Target, an HxlR family transcriptional regulator from Streptomyces: MCGVTAAIAVIDGKWKTALLWLLESGPQRPGALRRQLPGLSEKVLTQALREMESDGLVHREVHDTLPLKTLYSLTVFGRELSEALGPVSDWGHRRLSRLTDVQSAS

Starting minibinder: ESVRERYLRMVRRKARRFLSRRGGGSPSVSVSVVLSDDEVLKLRASRLSDGRYRVTLSRLYRGEYTASVKTLSREELRRLFEEVEEVVRRRLQ

Predicted structure:
């Protein structure tokens, strides 16, 4: 299995790349993540975050304040993956531009 | 410890390190800020071989994603980082 396929396997599904994108800003509560992603149910969010935690991408902190607060944040490994996806996004934008350029350069 | 202060420190540090002539060696930088429960702003900049920068400014607002991509000079990028700081100061507490 090549490294790209292994990386894609941990962001498989509708929501995980969006969650990575949102968590780049720092720790967030599950409620804040849901407000920013309409259509994402509490059950689907919880499952996605648990899978991302199992894959070592996010860390869950429970603060012992009253009431208890749960925050999710990127691990170092998760942040590395998020950074690695930046060039993929850049490549996608370049491909869209290059459809015109390739036609011109031939 | 305020959210505003943390973001300002983060934005300033990333901008300074990325725009430094000595450089941290990083080919790109990303800055992401949660402005409210339903608005997130992200700036991503990558170095180009000609000394300019490809900059993506993206925004998620009430589930609507928009993004713009521009090629900026170093000075224009520095001013864009300052604009992000101003937004943080104005919008966060």
């Amino acid at each position: 299995m090549c490294g790209v396929t292994a990386a894609i396997a941990v962001i498989d599904g509708k929501w995980k790349t969006a969650l990575l994108w949102l968590l780049e800003s720092g720790p967030q509560r599950p409620g804040a993540l849901r407000r920013q992603l309409p259509g994402l149910s509490e059950k689907v969010l919880t499952q996605a975050l648990r899978e991302m935690e199992s894959d070592g991408l996010v860390h869950r902190e429970v603060h012992d304040t009253l009431p208890l607060k749960t925050l999710y944040s990127l691990t170092v490994f998760g942040r590395e993956l998020s950074e690695a996806l930046g060039p993929v996004s850049d490549w996608g934008h370049r491909r869209l531009s290059r459809l015109t350029d390739v036609q011109s350069a031939s | 410890e305020s959210v505003r202060e943390r973001y300002l420190r983060m934005v300033r540090r990333k901008a300074r390190r990325f725009l430094s002539r000595r450089g941290g060696g990083s080919p790109s930088v990303s800055v992401s800020v949660v402005l409210s429960d339903d608005e997130v702003l992200k700036l991503r900049a990558s170095r180009l071989s000609d000394g300019r920068y490809r900059v993506t400014l993206s925004r998620l607002y009430r589930g609507e994603y928009t993004a713009s991509v521009k090629t900026l000079s170093r000075e224009e990028l520095r001013r864009l980082f300052e604009e992000v700081e101003e937004v943080v100061r104005r919008r966060l507490q």

All structures and effects on binding below come from prediction, so they are informed guesses rather than measurements.

## Trial 1: position 7

The change is Y7->H, in the binder's first helix, where the tyrosine hydrogen bonds to the backbone of target S25. Predicted binding stays about the same. The shorter histidine makes no steady contact with the target, which suggests that this hydrogen bond contributes little. The starting design remains the template, the best design so far and the base for the next trial.

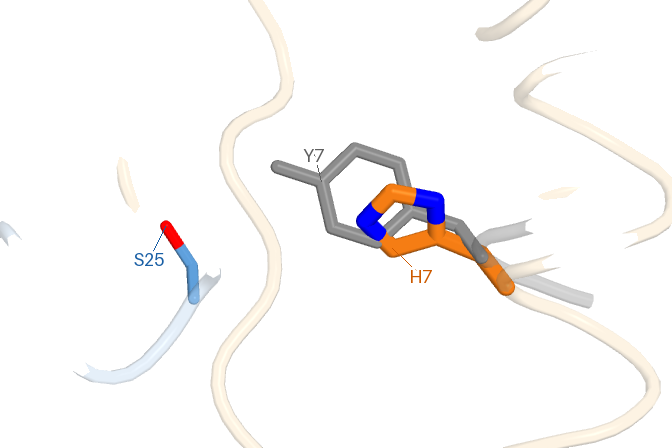
Y7->H beside target S25, with the old side chain in gray, the new one in orange and the target's residues in blue. Only one of the repeated predictions is pictured each time, with dashes for its possible hydrogen bonds; the text follows the consensus of the predictions, so the two can differ.

## Trial 2: positions 34 and 42

This trial combines V34->R and K42->R. Binder V34, on strand 1, only grazes target S25, Q28 and Q36, while K42, on strand 2, lies against target W21 and forms a salt bridge with E24.

The modelled interface is essentially no better or worse, and neither change is kept. R42 preserves the lysine's contacts, as another long, positive side chain might. R34 packs and hydrogen bonds with target Q28 but brings its charge near target R35, so attraction and repulsion may cancel.

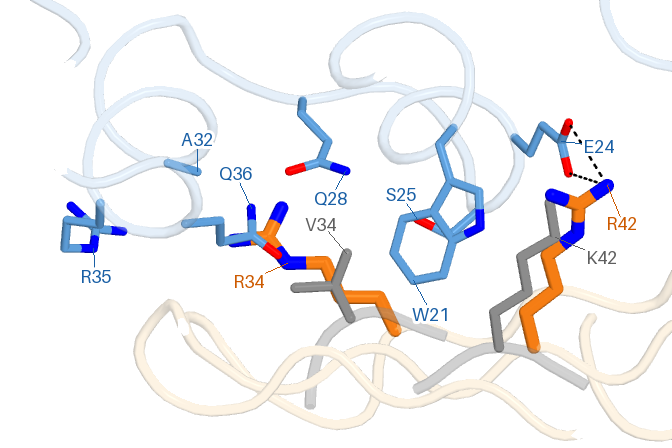
V34->R and K42->R, with target W21, E24, Q28 and R35 among the surrounding residues.

## Trial 3: positions 44 and 58

The changes are R44->Q on strand 2 and S58->A on strand 3. The arginine rests on target G86 and D90 and pairs with the charge of D90; the serine brushes target W21.

Together they are predicted to impair binding severely, and both are dropped. The binder no longer has a reliable placement on the target. Neutral glutamine cannot form the salt bridge, which is a plausible cause, although the lost serine hydroxyl may also matter.

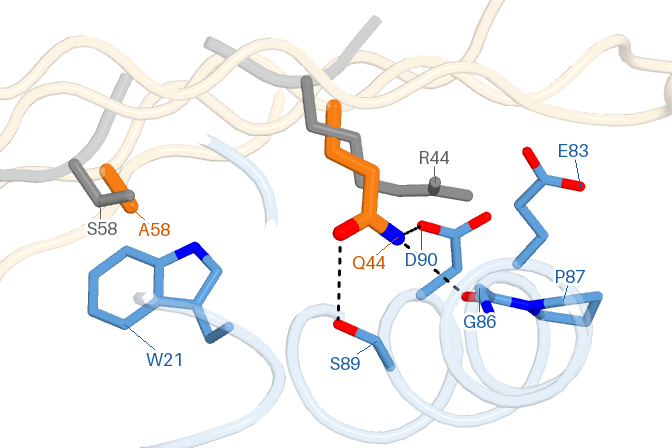
R44->Q and S58->A near target W21, G86 and D90.

## Trial 4: position 34

V34->N replaces the valine that skims target S25, Q28 and Q36. The modelled interface improves, and this design becomes the template.

Binder N34 hydrogen bonds to target Q28. Elsewhere, binder K42 gains packing against target E24, while binder V40 loses contact with target L22. A small, neutral amide probably suits this polar patch because it can hydrogen bond without placing a positive charge near target R35.

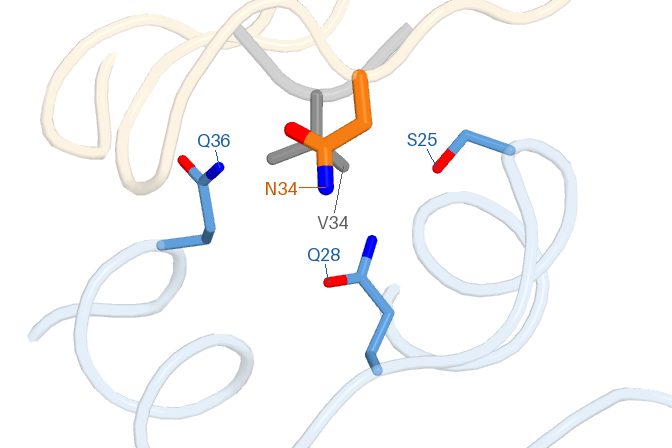
V34->N beside target S25, Q28 and Q36.

## Trial 5: positions 7 and 60

Y7->H is now paired with L60->V. The tyrosine bonds to the backbone of target S25, and the leucine, on strand 3, sits against target W21, L22 and Q36. The pair is predicted to improve binding, so both changes enter the template.

H7 has only slight contact with S25, while V60 keeps all the leucine's partners. Binder D37 gains a salt bridge with target R29 and packing on A32, binder V40 regains target L22, and binder N34 loses its bond to Q28. Valine favors strands, and its smaller size may let the sheet settle differently. Since Y7->H made little difference alone, L60->V is the likelier contributor, but it is not tested separately.

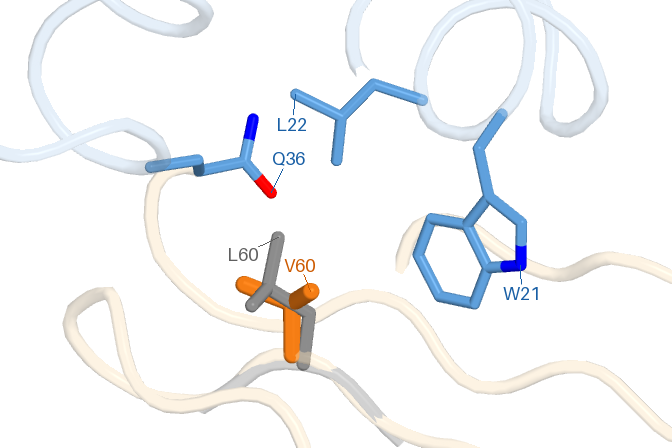
L60->V against target W21, L22 and Q36.

## Trial 6: position 65

On strand 4, Y65->M replaces a tyrosine that packs against target W21 and, in this template, hydrogen bonds to target H93. The modelled interface deteriorates sharply, and the tyrosine stays.

No dependable bound arrangement emerges. Methionine is hydrophobic but has neither a flat ring nor a hydroxyl, so hydrophobicity alone seems insufficient beside the target's tryptophan.

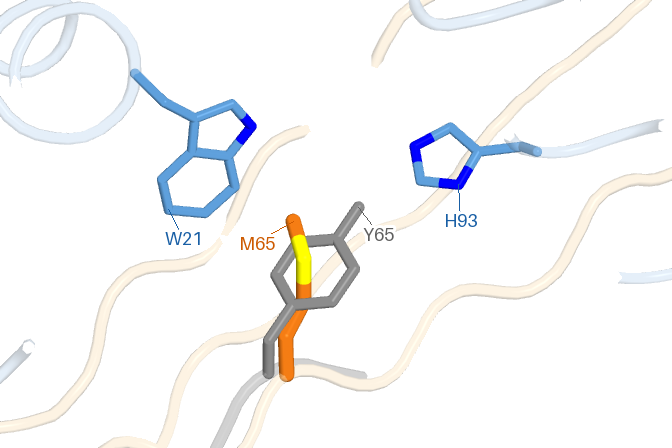
Y65->M with target W21 and H93.

## Trial 7: position 41

The change L41->Q falls on strand 2, at a residue with no lasting target contact. It is predicted to improve binding and is carried forward.

The glutamine has no steady partner on the target either, so the contacts do not explain the gain. Side chains alternate between the faces of a strand, and this one lies between the target-facing V40 and K42, so any effect may act through the binder's own fold.

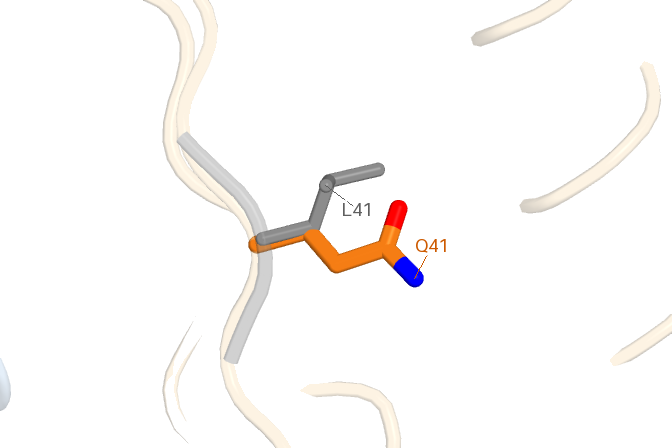
L41->Q, with no target residue close enough to be drawn.

## Trial 8: positions 39 and 67

Here E39->D on strand 2 accompanies A67->I on strand 4. The glutamate lightly touches target Q36, and the alanine just reaches target H93. The modelled interface deteriorates, leaving the template as it was.

D39 still only grazes Q36, whereas I67 packs against H93. Binder D37 and D38 gain backbone hydrogen bonds with Q36, and binder R54 is no longer near the like charge of target R94, but binder S46 loses its hydrogen bond to target D90. The bulkier isoleucine may nudge the sheet away from D90, though the two changes cannot be separated.

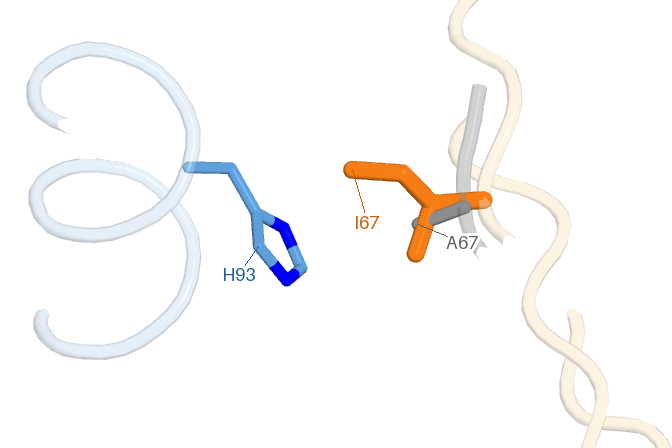
A67->I next to target H93.

## Trial 9: positions 33 and 44

V33->I and R44->K are made together. Binder V33, on strand 1, has marginal contact with target S25; R44 packs on target G86 and D90 and forms a salt bridge with the latter. The result is a large predicted impairment of binding, and neither change is retained.

I33 remains marginal. K44 keeps the salt bridge and hydrogen bonds to the G86 backbone, but the packing is gone. Arginine's broad, flat tip may matter as well as its charge, which would also fit trial 3. In both trials, however, a second change could share the blame.

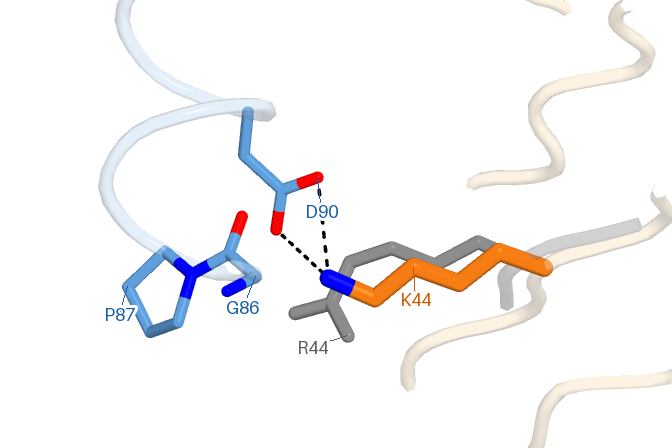
R44->K near target G86, P87 and D90.

## Trial 10: position 59

R59->E reverses the charge of a strand 3 residue that makes only glancing contact with target W21. Binding is predicted to be greatly impaired, so the arginine is kept.

The glutamate touches W21 just as lightly, and the contacts offer no explanation. The reversal could disturb charge pairing within the binder, but that is conjecture.

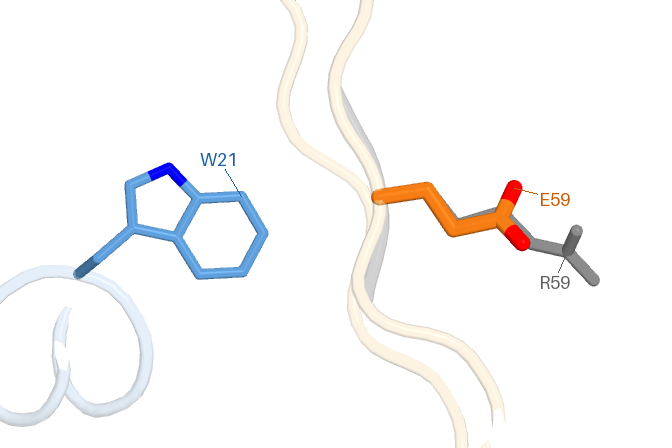
R59->E near target W21.

## Trial 11: positions 32 and 34

Both changes, S32->A and N34->P, lie on strand 1. The serine nestles against target E24 and S25 and hydrogen bonds to the S25 backbone, while the asparagine now only brushes target S25, P27 and Q28. The modelled interface deteriorates greatly, and the pair is discarded.

A32 of the binder keeps the packing without the hydrogen bond, and P34 rests on S25. The binder's first helix also gains contacts, V3 with target P27 and H7 with S25. The lost bond could be responsible, as could proline, which lacks a backbone NH and tends to distort strands.

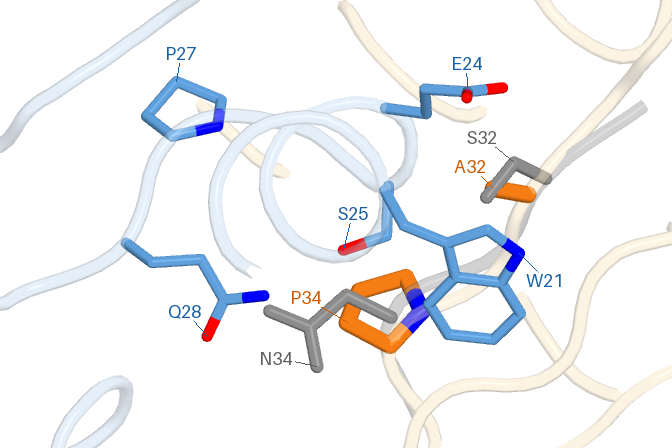
S32->A and N34->P beside target E24, S25, P27 and Q28.

## Trial 12: positions 32 and 40

S32->H enlarges the serine that contacts target E24 and S25, and V40->A shortens a strand 2 valine lying on target W21, L22 and S25. This combination is predicted to impair binding heavily and is not adopted.

H32 packs against W21, E24 and S25 and hydrogen bonds to E24 and the W21 backbone, and binder N34 gains a bond to S25. However, A40 reaches only W21, binder V60 loses target L22 and Q36, and binder K42 loses its packing on E24. The new polar bonds apparently cannot offset the thinner hydrophobic contact, which may reflect the small alanine, a wedging histidine or both.

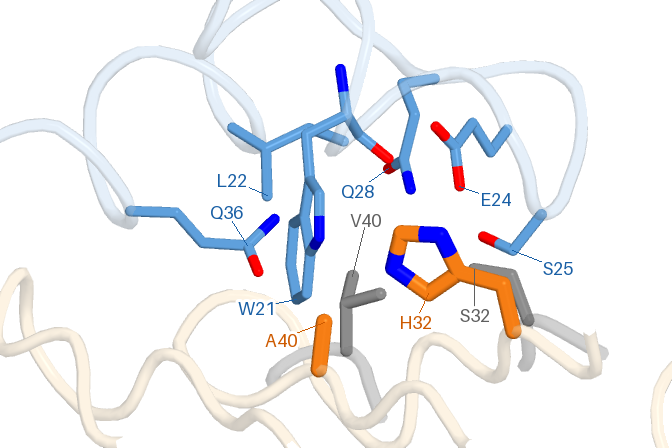
S32->H and V40->A around target W21, L22, E24 and S25.

## Trial 13: position 42

K42->N replaces the lysine that runs along target W21 and E24 and forms a salt bridge with E24. In the model, the interface deteriorates drastically, so the template keeps K42.

The variant finds no convincing position on the target. Asparagine is short and neutral, whereas arginine preserved the contacts in trial 2. This site therefore appears to need both reach and positive charge.

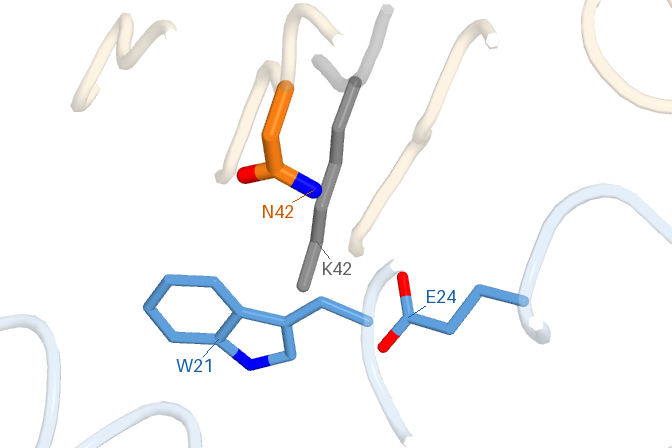
K42->N with target W21 and E24.

## Trial 14: position 37

In the loop between strands 1 and 2, D37->K swaps out an aspartate that packs on target A32 and R35. The change is predicted to impair binding and is left behind.

The lysine only skims target R35 and Q36, and binder R54 comes to rest against target R94. A positive side chain is probably a poor match beside R35, and the aspartate's packing is lost as well.

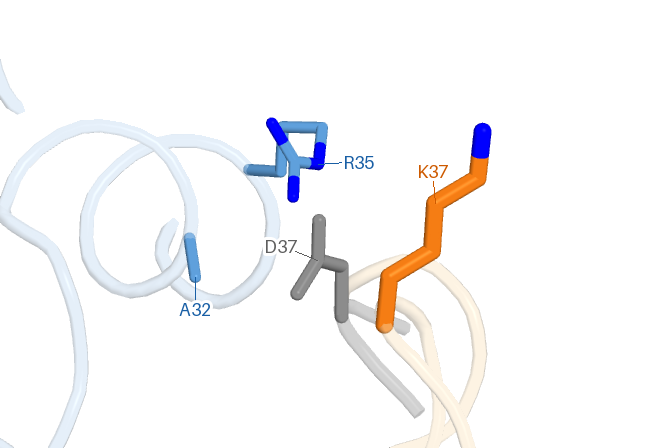
D37->K near target A32 and R35.

## Trial 15: positions 54 and 56

Strand 3 receives R54->N and T56->I. The arginine sits close to the similarly charged target R94, and the threonine lies against target H93. The modelled interface improves, and both changes join the template.

N54 is clear of that repulsion and lightly touches target D90, while I56 packs against both D90 and H93. Relief of the charge clash and fuller coverage of the target helix are each plausible reasons, and this trial does not distinguish them.

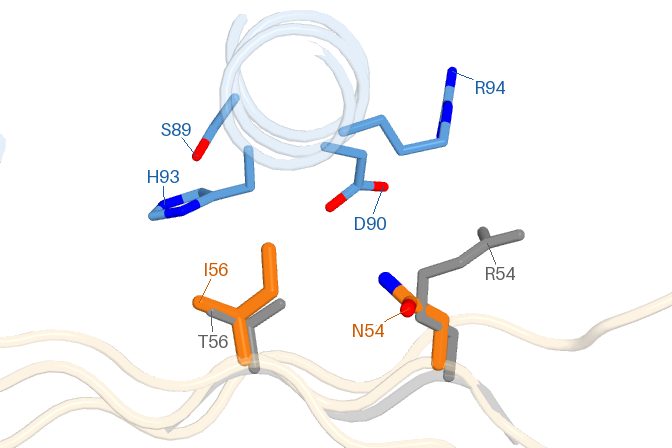
R54->N and T56->I facing target D90, H93 and R94.

## Trial 16: positions 32 and 34

This trial makes S32->N and N34->R. Binder S32 packs on target E24 and S25 and bonds to the S25 backbone; N34 now rests on S25. Predicted binding is strongly impaired, and the template is unchanged.

N32 keeps the packing but bonds to E24 instead. R34 again engages target Q28 while approaching the positive R35. Packing is lost between binder D37 and target A32, binder V40 and target S25, and binder K42 and target E24. Because R34 was tolerated in trial 2, crowding at position 32 is a reasonable suspicion, though the template has changed since then.

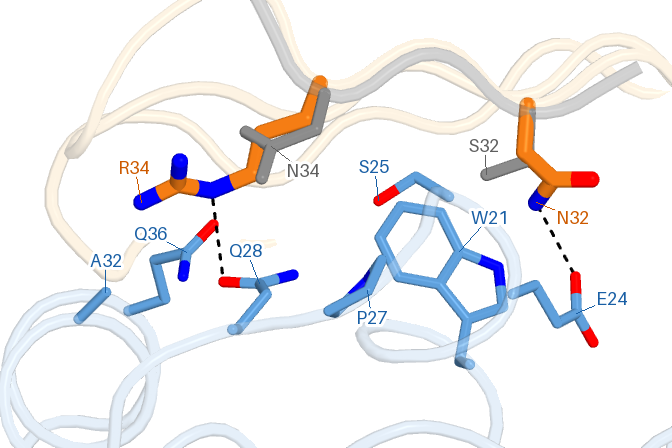
S32->N and N34->R near target E24, S25 and Q28.

## Trial 17: positions 62 and 65

The changes are R62->G, at a loop residue that grazes target R35, and Y65->D, at the tyrosine lying against target W21. The modelled interface deteriorates severely, so neither is kept.

The binder's placement becomes uncertain. As in trial 6, the aromatic ring is gone, this time replaced by a charge poorly suited to a tryptophan surface. Glycine may also loosen the loop.

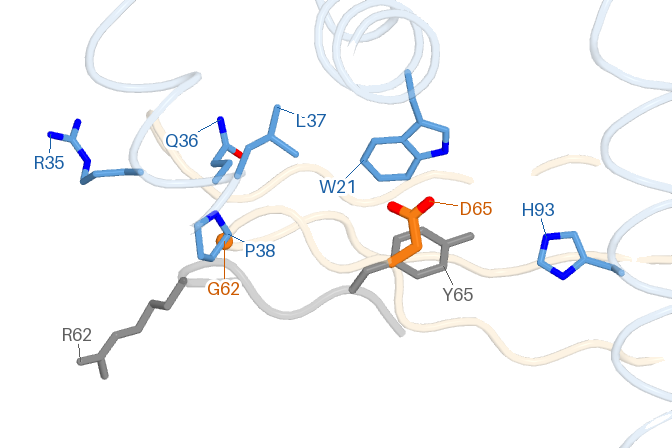
Y65->D and R62->G near target W21, R35 and H93, with the variant laid onto the earlier design's pose.

## Trial 18: position 37

D37->P replaces the loop aspartate, which in this template packs on target A32 and R35 and forms a salt bridge with R35. A major impairment of binding is predicted, and the aspartate stays.

P37 makes only a backbone hydrogen bond with target Q36. Binder V40 also loses its packing on target S25, as does binder K42 on target E24. Like lysine, proline cannot pair with R35, and its rigidity may additionally reshape the loop and shift strand 2.

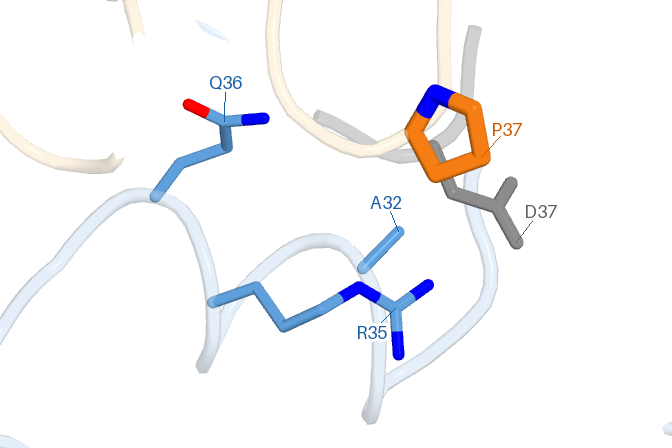
D37->P beside target A32, R35 and Q36.

## Trial 19: position 32

S32->A is tried alone, removing the hydroxyl from the serine that packs on target E24 and S25 and bonds to the S25 backbone. The modelled interface holds about level, and the template keeps its serine.

Alanine retains the packing without the hydrogen bond, so small size seems to matter more here than the bond does. This also points to N34->P as the likelier cause of the loss in trial 11, although that trial used an earlier template.

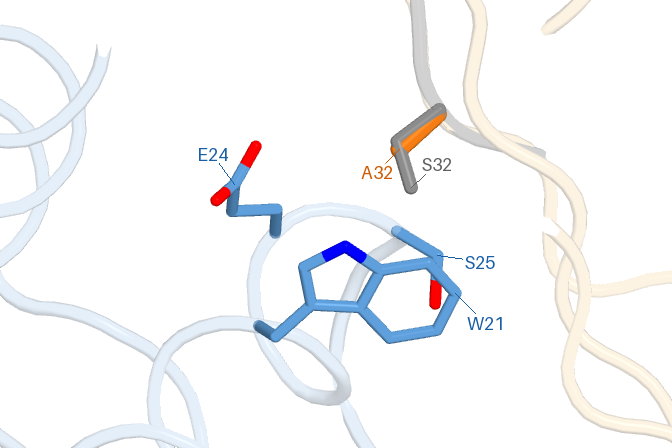
S32->A near target W21, E24 and S25.

## The final design

The best design is the template from trial 15: ESVRERHLRMVRRKARRFLSRRGGGSPSVSVSVNLSDDEVQKLRASRLSDGRYNVILSRVYRGEYTASVKTLSREELRRLFEEVEEVVRRRLQ

It carries Y7->H, V34->N, L41->Q, R54->N, T56->I and L60->V. Its interface is modelled with confidence, and it is predicted to bind far better than the starting design.

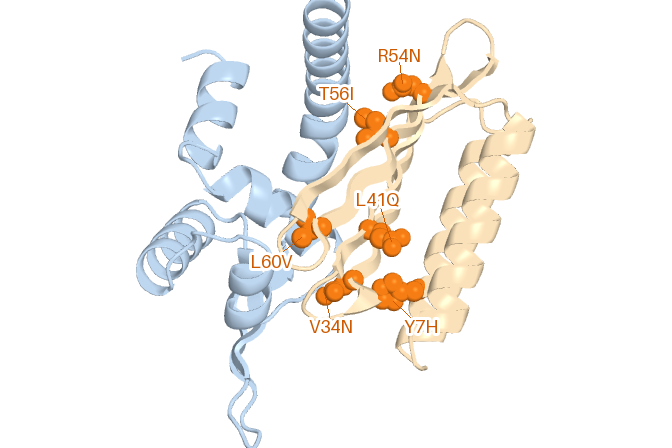
The final complex, with the target in pale blue, the binder in pale orange and the side chains that differ from the start as orange spheres.

## What the target wants from a binder

The predictions favor a sheet that covers two helical patches of the target, one around W21, L22, E24 and S25 and the other around G86, D90 and H93. On the first, they favor compact hydrophobic side chains at binder positions 40 and 60, an aromatic tyrosine at 65 and a long, positive residue at 42 to pair with target E24. Binder position 32 appears best kept small, and a neutral amide suits 34. In the adjoining loop, aspartate at 37 complements target R35.

On the second patch, the predictions favor arginine at binder position 44, with S46 also bonding to target D90. I56 and V69 cover target H93, and a neutral residue at 54 avoids the charge of target R94, though the changes at 54 and 56 are only tested together. Glutamine at 41 and arginine at 59 are preferred for reasons the contacts do not reveal.

The changes to avoid, by these predictions, are a short, neutral residue at 42, loss of the ring at 65, lysine or proline at 37, and glutamate at 59. Paired trials also argue, less firmly, against replacing R44, enlarging position 32 or 67, shrinking V40 and placing proline at 34. Several disfavored variants gain hydrogen bonds, so a new contact seems worth having only if the existing packing and charge pairs survive.